# A nanobody against a Carnobacterium glyoxalase family protein

Let us begin with a leucine. It sits at the end of a strand, just before a short loop, and our starting nanobody gathers greasy side chains around it. It belongs to our target, a glyoxalase family protein from an unclassified Carnobacterium.

Here is the target: MKNTINIGLYVENVEENASFWKQYLKAKEIERIELGNFVAITLEVSPYCHFQLLDIDFIREQSPEVADNKPSILIHTPIFAEIHDQLEKDHYYTGEYVYQGDFRTFNFKDNAGDYYAVREMN

And here is the starting nanobody: QLQLVESGGGLVQAGGSLRLSCTASGSALIMGWFRQGPGKEREFVASIEIKSGITYYADSVKGRFTISRDNAKNTLYLQMNSLKSEDTAVYYCAAFSFDASSWNSDHWGKGTRVTVSS

Predicted structure:
């Protein structure tokens, strides 16, 4: 049995952040719950890794001890250049390529202003 | 892990009242009710945040339905007054919790049928 990792991302606009990941990382929405104004969206970013998007104000109220957690995420992907070019075209902060021997990396900010890193994978 | 069991459905005349219950086997952060009428998509009815007690209602039920919770019995209630034929549906209890044993975080009951006759 293989472990599955759900990474909680706490943002002010769950729908807009979900759209960002679907567009630029080709993430697939696999679960959604709406209970009044509460919305939670789960995105598959790889077979064993999911982003669980939750409203940050809800998390501040329900579980304040974790609300400010910002995970450091490095995304290994075969669509490295596509992500860079599309983010740059759409005017998101997109860092210059950094060369680390045989591979490149860059960082970017998502639509919520949080930093992520990307590593080239062949 | 979290199991939800609804009860209290039945046949009632328009203008009447029913009280639905949902018993949960564990803890949740928010609980609520959805309904699905004949030939319709499932729609939100009401919800309650467990810690804060804040409630939310669909516009179609405001002033007629009241959601509440008995924390000692771990039971969610929906008091339905002034029932209309449009309220005819299967009513589902739902909950959101952090369940570390699965990547699914929402839970649903099997539903209880409410029929409002004219």
């Amino acid at each position: 049995m293989k472990n599955t990792i759900n990474i909680g991302l706490y943002v002010e606009n769950v729908e807009e952040n979900a759209s960002f990941w679907k567009q630029y990382l080709k993430a697939k929405e696999i679960e959604r719950i709406e209970l009044g104004n509460f919305v939670a969206i789960t995105l598959e970013v790889s077979p064993y890794c999911h982003f669980q998007l939750l409203d940050i104000d809800f998390i501040r109220e329900q579980s304040p001890e974790v609300a400010d957690n910002k995970p450091s995420i490095l995304i290994h992907t075969p669509i490295f250049a596509e992500i860079h070019d599309q983010l740059e075209k759409d005017h998101y902060y997109t860092g210059e390529y950094v060369y680390q021997g045989d591979f490149r990396t860059f960082n970017f900010k998502d639509n919520a202003g949080d930093y992520y890193a990307v590593r080239e994978m062949n | 892990q979290l199991q939800l069991v609804e009860s209290g459905g039945g046949l009632v005349q328009a203008g009447g009242s029913l009280r639905l219950s949902c018993t949960a086997s564990g803890s949740a952060l928010i609980m609520g009710w959805f309904r699905q009428g004949p030939g319709k998509e499932r729609e939100f009815v009401a919800s309650i945040e467990i810690k804060s007690g804040i409630t939310y209602y669909a516009d179609s039920v405001k002033g007629r339905f009241t959601i509440s919770r008995d924390n000692a019995k771990n039971t969610l209630y929906l008091q339905m007054n002034s029932l209309k034929s449009e309220d005819t549906a299967v009513y589902y209890c739902a909950a959101f919790s952090f369940d570390a044993s699965s990547w699914n975080s929402d839970h649903w009951g099997k539903g209880t049928r409410v029929t409002v006759s004219s």

All the structures and binding effects we discuss are computed, and none is measured. Residues are numbered sequentially along each chain, without an antibody numbering scheme.

That leucine is target L35, and binder I30, F34, F44 and S47 lie against it. Nearby, target I33, F38, A40 and L54 form a hydrophobic patch, beside a helical stretch carrying F58, E61 and Q62. The nanobody meets this site with its framework and its binding loops, CDR1, CDR2 and CDR3. Each candidate is made from the best design so far, the incumbent, and compared with it.

## Around target L35 and the neighbouring loop

We start with G32Y/S52R/N104R, which is predicted to bind worse. In the incumbent, binder G32 grazes target L35, binder S52 hydrogen-bonds to target E61, and binder N104 brushes target E31. The candidate has no reliable placement, so we cannot read its contacts. A tyrosine ring may crowd the space a glycine leaves, but either arginine could also be responsible.

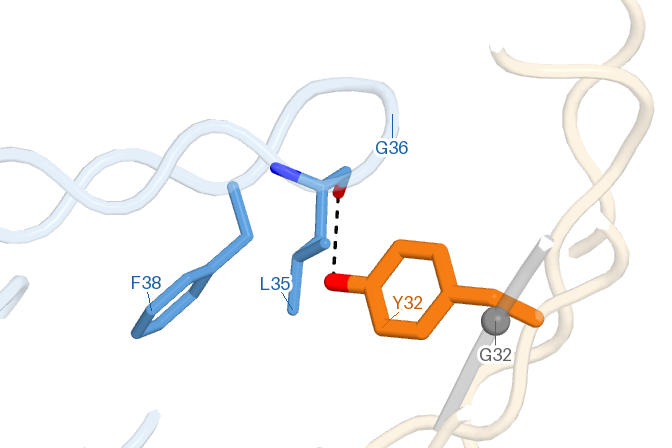
G32Y is shown with the old residue in gray, the new side chain in orange, and target L35, G36 and F38 in blue. Only one of the repeated predictions is pictured each time, with dashes for its possible hydrogen bonds; a bond that most other predictions lack is treated as absent in the text.

With S47D/Y56E/S102G, the modelled interface deteriorates. S47 and Y56 flank the binder's CDR2: the serine hydrogen-bonds to the backbone of target L35, and the tyrosine covers target G36 and N37. Binder S102 hardly reaches target N6. The candidate's position is uncertain, perhaps because two new carboxylates must shed water beside an uncharged stretch of the target.

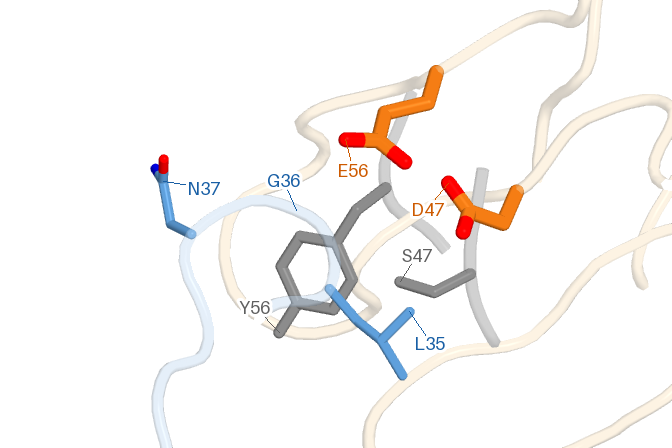
S47D/Y56E appears beside target L35, G36 and N37.

## CDR3 and the face of the strands

F96L, on its own, is expected to be a weaker binder. In CDR3, F96 spreads across target I33, F38, A40 and L54, and with leucine there, no convincing complex emerges. Both side chains are hydrophobic, so I infer that shape matters at this position too.

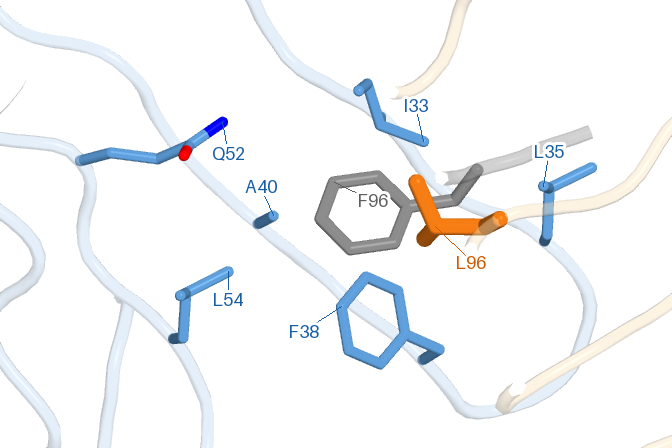
F96L is drawn among target I33, L35, F38, A40 and L54.

Next comes I30W/F98M, and it is predicted to bind more weakly. Binder I30, in CDR1, rests on target L35 and F38, while binder F98 rests on target L54 and I59. The mutated nanobody finds no settled position. Tryptophan may be too bulky, or flexible methionine may replace the ring poorly, and we cannot separate the two.

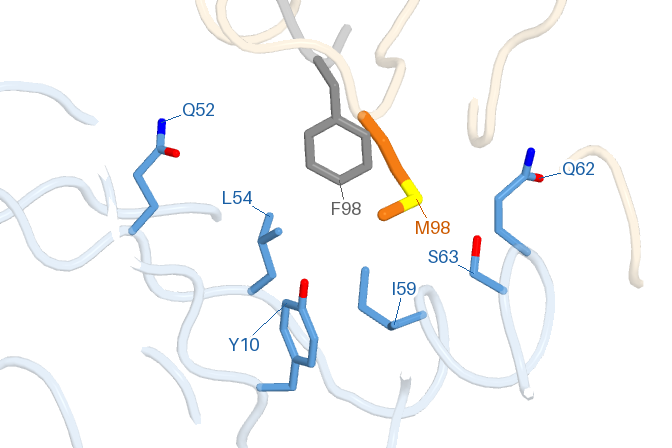
Here is F98M, with target Y10, L54, I59 and Q62.

I30L/K51D/F98Y is predicted to bind worse. It alters those same hydrophobic positions and reverses the charge of binder K51, which lightly touches target E61 and Q62. We have no trustworthy geometry for the result. Aspartate could repel the target's glutamate, and the tyrosine hydroxyl could be costly to bury against target L54 and I59.

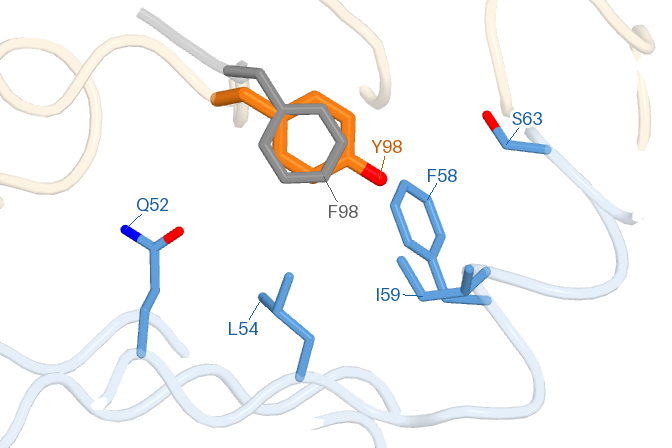
F98Y is shown near target Q52, L54, F58 and I59.

What about K51H/W103Q/N104R? The modelled interface deteriorates, and the starting design remains the incumbent. There, binder W103 lies on target T4 and H50, while binder K51 and N104 make only glancing contacts. The candidate cannot be placed with confidence, so the contacts do not tell us which mutation is responsible.

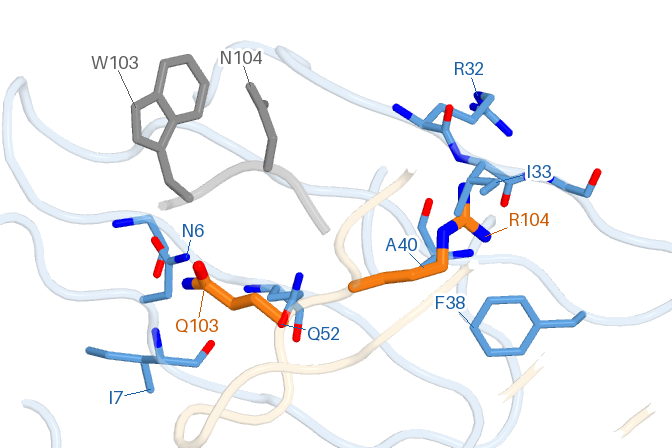
W103Q/N104R is laid onto the earlier design's pose, near target N6, I33, H50 and Q52.

Now take F96V/F98L/S102L, which is predicted to bind better and becomes the incumbent. Binder V96 keeps target I33 and F38 but gives up A40 and L54. Binder residue 98 trades target L54 and I59 for V66, and binder L102 has no consistent partner where serine brushed target N6.

Those contacts do not explain the gain. Perhaps removing both rings lets CDR3 settle more comfortably, but the credit belongs to the three mutations together.

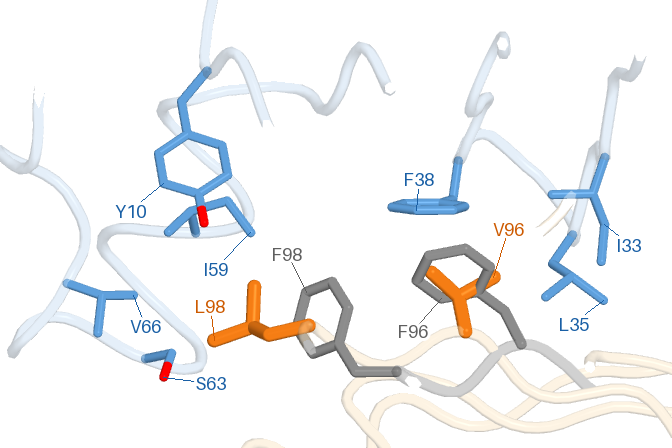
F96V/F98L is drawn with target I33, F38, I59 and V66.

Adding N104L/D106L gives a candidate predicted to bind more tightly, and both leucines are carried forward. Neither of the old polar residues holds a lasting contact in the preceding design. Now binder L104 lies against target F38 and L54, its backbone hydrogen-bonds to target Q52, and binder L106 covers target I33.

The whole nanobody shifts. Binder V96 gains target L35, and binder W103 gains target N6. In exchange, hydrogen bonds from binder S47 and K51 to target L35 and Q62 disappear, as does the contact between binder E49 and target F58. My reading is that burying the hydrophobic patch outweighs these losses.

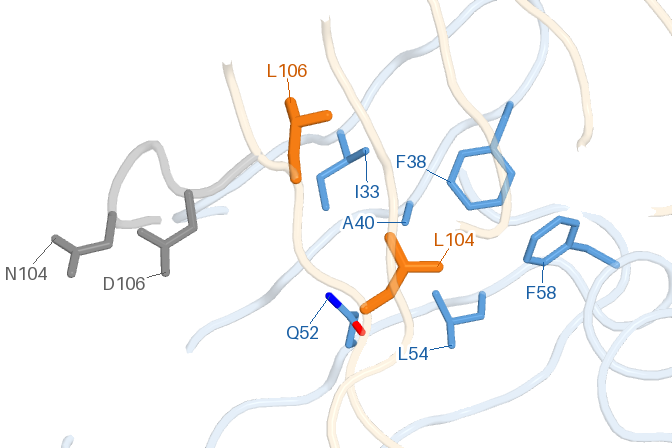
N104L/D106L appears with target I33, F38, Q52 and L54, with the old binder laid onto the new pose.

## The hydrophobic patch and its polar rim

L29Y/Y56L/L104M leaves predicted binding about the same, so the incumbent stays. Each replacement keeps its predecessor's partners: target F58 and Q62 for binder 29, target G36 for binder 56, and target F38, L54 and Q52 for binder 104. Elsewhere, binder I30, F44 and S47 lose some packing. Methionine seems a workable substitute for leucine here, plausibly because it is similarly greasy and the hydrogen bond uses the binder's backbone.

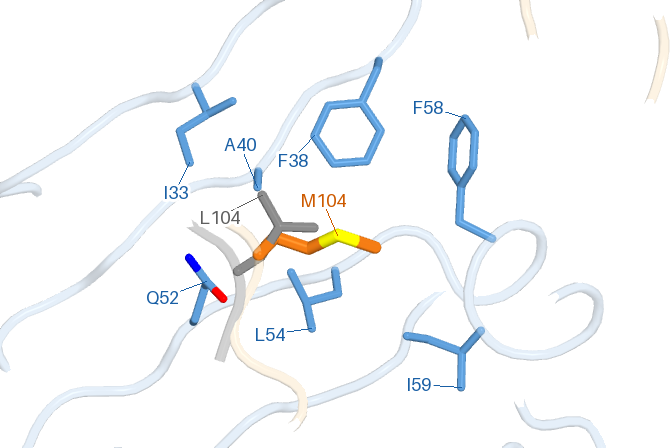
L104M is shown among target F38, Q52, L54 and F58.

V96F/W103N is expected to be a far weaker binder. In the incumbent, V96 touches target L35, and binder W103 spans target N6, T42 and Q52. The candidate yields no dependable arrangement. Phenylalanine is the starting residue at 96, but it may no longer fit now that binder L104 occupies part of its old patch. The asparagine could contribute as well.

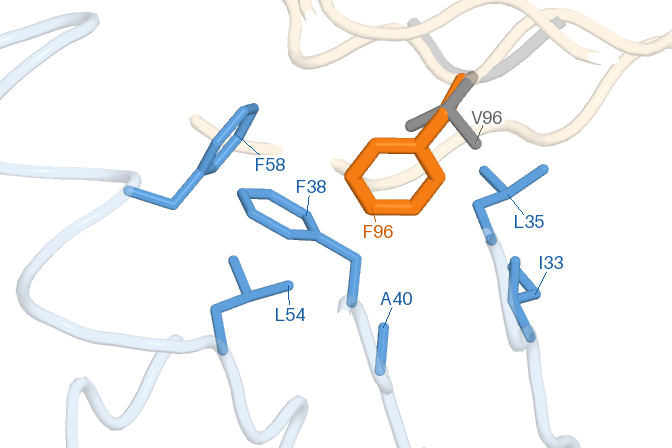
V96F appears with target I33, L35, F38 and L54.

With S47D/S105D, the modelled interface is neither better nor worse, and we keep the incumbent. Binder D47 stays against target L35 and adds a hydrogen bond to the backbone of target G36. Binder D105, like the serine, only skims target I33. Meanwhile, binder I30 loses target L35. That loss, or the cost of partly burying a charge, may offset the new bond.

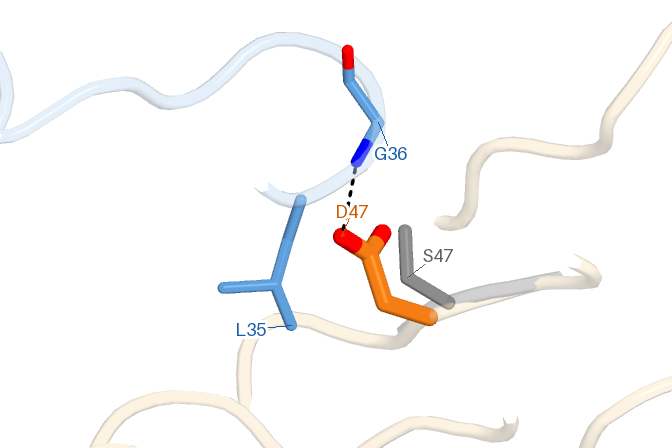
S47D is drawn beside target L35 and G36.

The single mutation V96L is predicted to bind worse. The binder's valine touches target L35, whereas leucine reaches target I33 and F38 instead. Leucine has now lost to both a larger and a smaller residue, in different backgrounds. I infer that this loop arrangement suits the compact shape of valine, which branches close to the backbone.

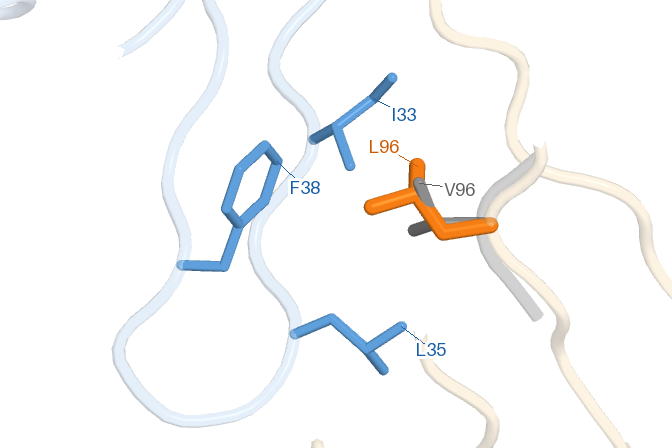
Here is V96L with target I33, L35 and F38.

For I54T/V96F/W103H, the modelled interface deteriorates sharply. Binder I54 has no regular target partner to lose, but the other mutations replace the valine on target L35 and the tryptophan on target N6, T42 and Q52. No credible complex results. Both large setbacks share V96F, which makes it a suspect, although both also change binder 103.

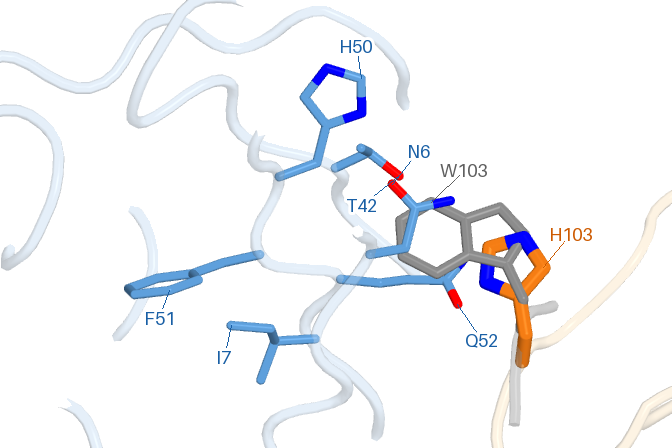
W103H is shown near target N6, T42, H50 and Q52.

S52K makes no appreciable difference to predicted binding and is not kept. You might expect a salt bridge to target E61, but the lysine, like the serine, only grazes it. Elsewhere, binder L98 picks up target I59 and Q62, and binder E49 is no longer close to the like charge of target E61. These adjustments bring no clear net benefit.

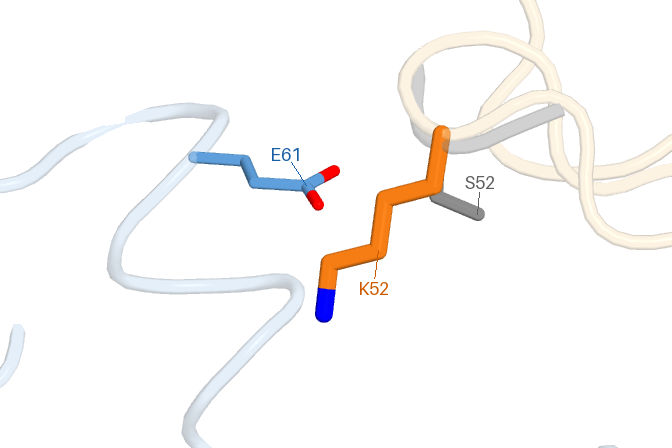
S52K appears beside target E61, with the old binder laid onto the new pose.

Consider S47W/W103Q/L104V, which is predicted to bind more weakly. Binder W47 keeps target L35, hydrogen-bonds to its backbone and extends over target G36 and N37, while binder F44 loses that leucine. Binder Q103 retains target N6 and Q52 but not T42, and binder V104 keeps the partners of L104. The contacts offer no clear cause. Tryptophan may crowd its neighbours, or valine may fill the patch less fully.

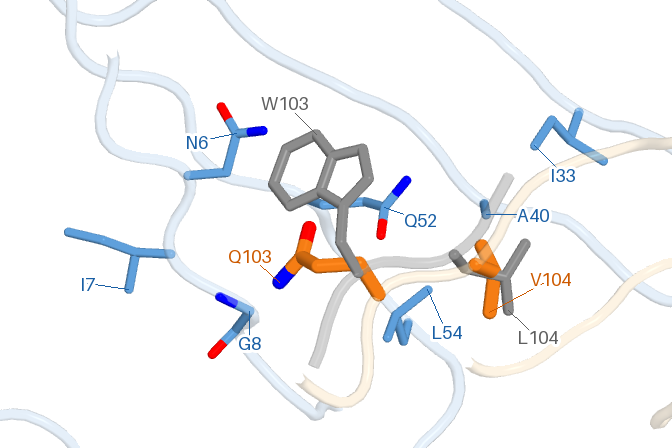
W103Q/L104V is drawn with target N6, I33, A40, Q52 and L54.

L29Q/G32I/Y56W is expected to be a weaker binder. Binder Q29 still meets target F58 and Q62, binder I32 presses on target L35 where glycine hardly reached, and binder W56 covers target N37 as well as G36. Despite some gains elsewhere, binder F34, S47 and V96 all stop packing against target L35. Added bulk at 32 may displace them, which would fit the earlier G32Y candidate, though neither mutation is tested alone.

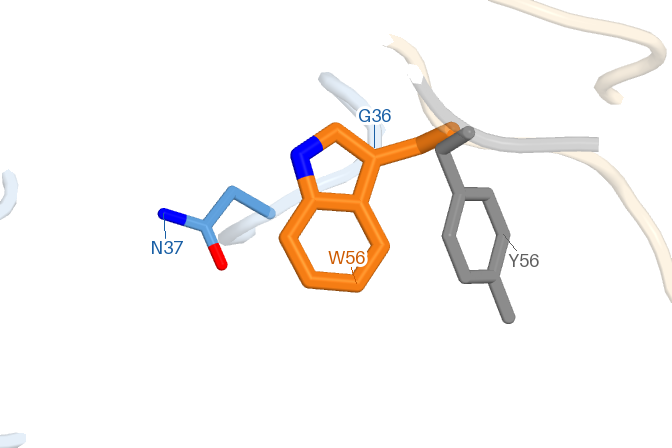
Y56W is shown beside target G36 and N37.

Now W103Q comes by itself. It is predicted to bind more tightly and becomes the incumbent. The binder's tryptophan lies on target N6, T42 and Q52, while the glutamine has no persistent contact in this model. Elsewhere, binder K51, A94 and L98 gain target E61, L35 and Q62, respectively, and binder E49 loses its unfavourable closeness to target E61. Binder I30 and F44 give up some packing.

Perhaps removing a large ring from this polar rim lets the rest sit better. Notice that W103Q also appears in two losing candidates, so a combination can hide a useful mutation.

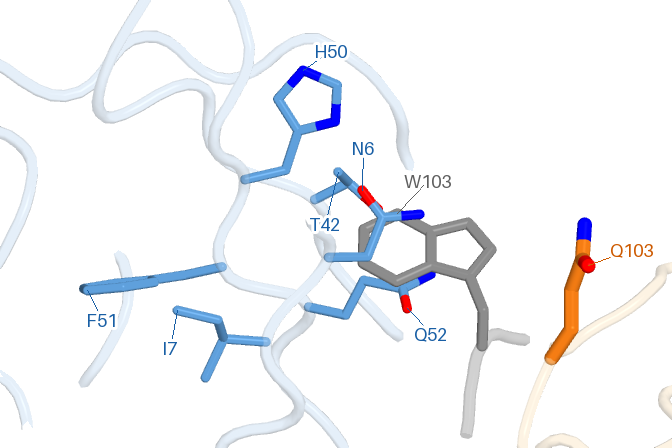
W103Q appears with target N6, T42, H50 and Q52.

## Between the target's helix and loop

With L29A/E49Y/S101A, the modelled interface improves, and we carry all three forward. Binder A29 keeps the leucine's contact with target F58. At binder 49, a glutamate lying against target F58 becomes a tyrosine hydrogen-bonded to target N37. Binder 101 has no stable contact before or after.

Binder I30 and L98 also gain target F58, and the backbone of binder S52 bonds to target E61, although binder A94 loses target L35. Removing a charge and trimming a side chain may let hydrophobic neighbours close around the target's ring, but no single mutation can claim the gain.

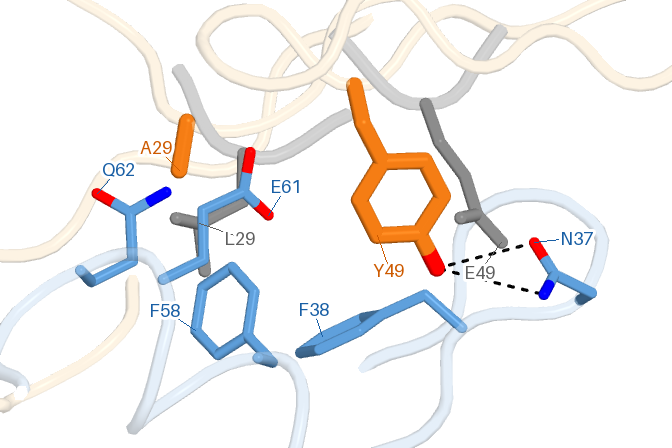
L29A/E49Y is drawn with target N37, F38, F58, E61 and Q62.

## The interface as a whole

That candidate is the best overall, and it is predicted to bind far better than the starting nanobody. It carries L29A/E49Y/F96V/F98L/S101A/S102L/W103Q/N104L/D106L, and its interface is modelled with confidence.

Here is its sequence: QLQLVESGGGLVQAGGSLRLSCTASGSAAIMGWFRQGPGKEREFVASIYIKSGITYYADSVKGRFTISRDNAKNTLYLQMNSLKSEDTAVYYCAAVSLDAALQLSLHWGKGTRVTVSS

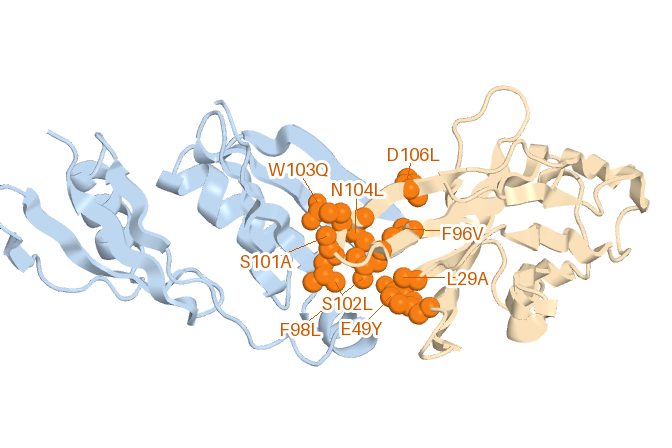
The whole final complex shows the target in pale blue and the binder in pale orange, with side chains that differ from the start as orange spheres.

So what does this target want? The predictions favor a largely aliphatic cover for its hydrophobic centre. Binder I30, V96 and the aromatic F34 surround target L35, binder L104 spans target F38, L54 and F58, and binder A29, I30 and L98 also meet target F58. In this arrangement, valine is preferred at 96, and 104 suits leucine or apparently methionine. Binder L106 arrives together with L104, so its own contribution is unknown.

Around the rim, the predictions favor neutral hydrogen-bonding groups. In the final model, binder Y49, S52 and Q103 bond to target N37, E61 and Q52, respectively. Of these, only the glutamine is shown to help as a single mutation.

They disfavor leucine at binder 96 and tryptophan at 103. Less certainly, because the evidence comes from combinations, they also disfavor bulky residues at binder 30, 32 and 47, and a return to phenylalanine at 96 once CDR3 is reshaped. Around target L35, a side chain seems to do best when it leaves room for its neighbours to pack.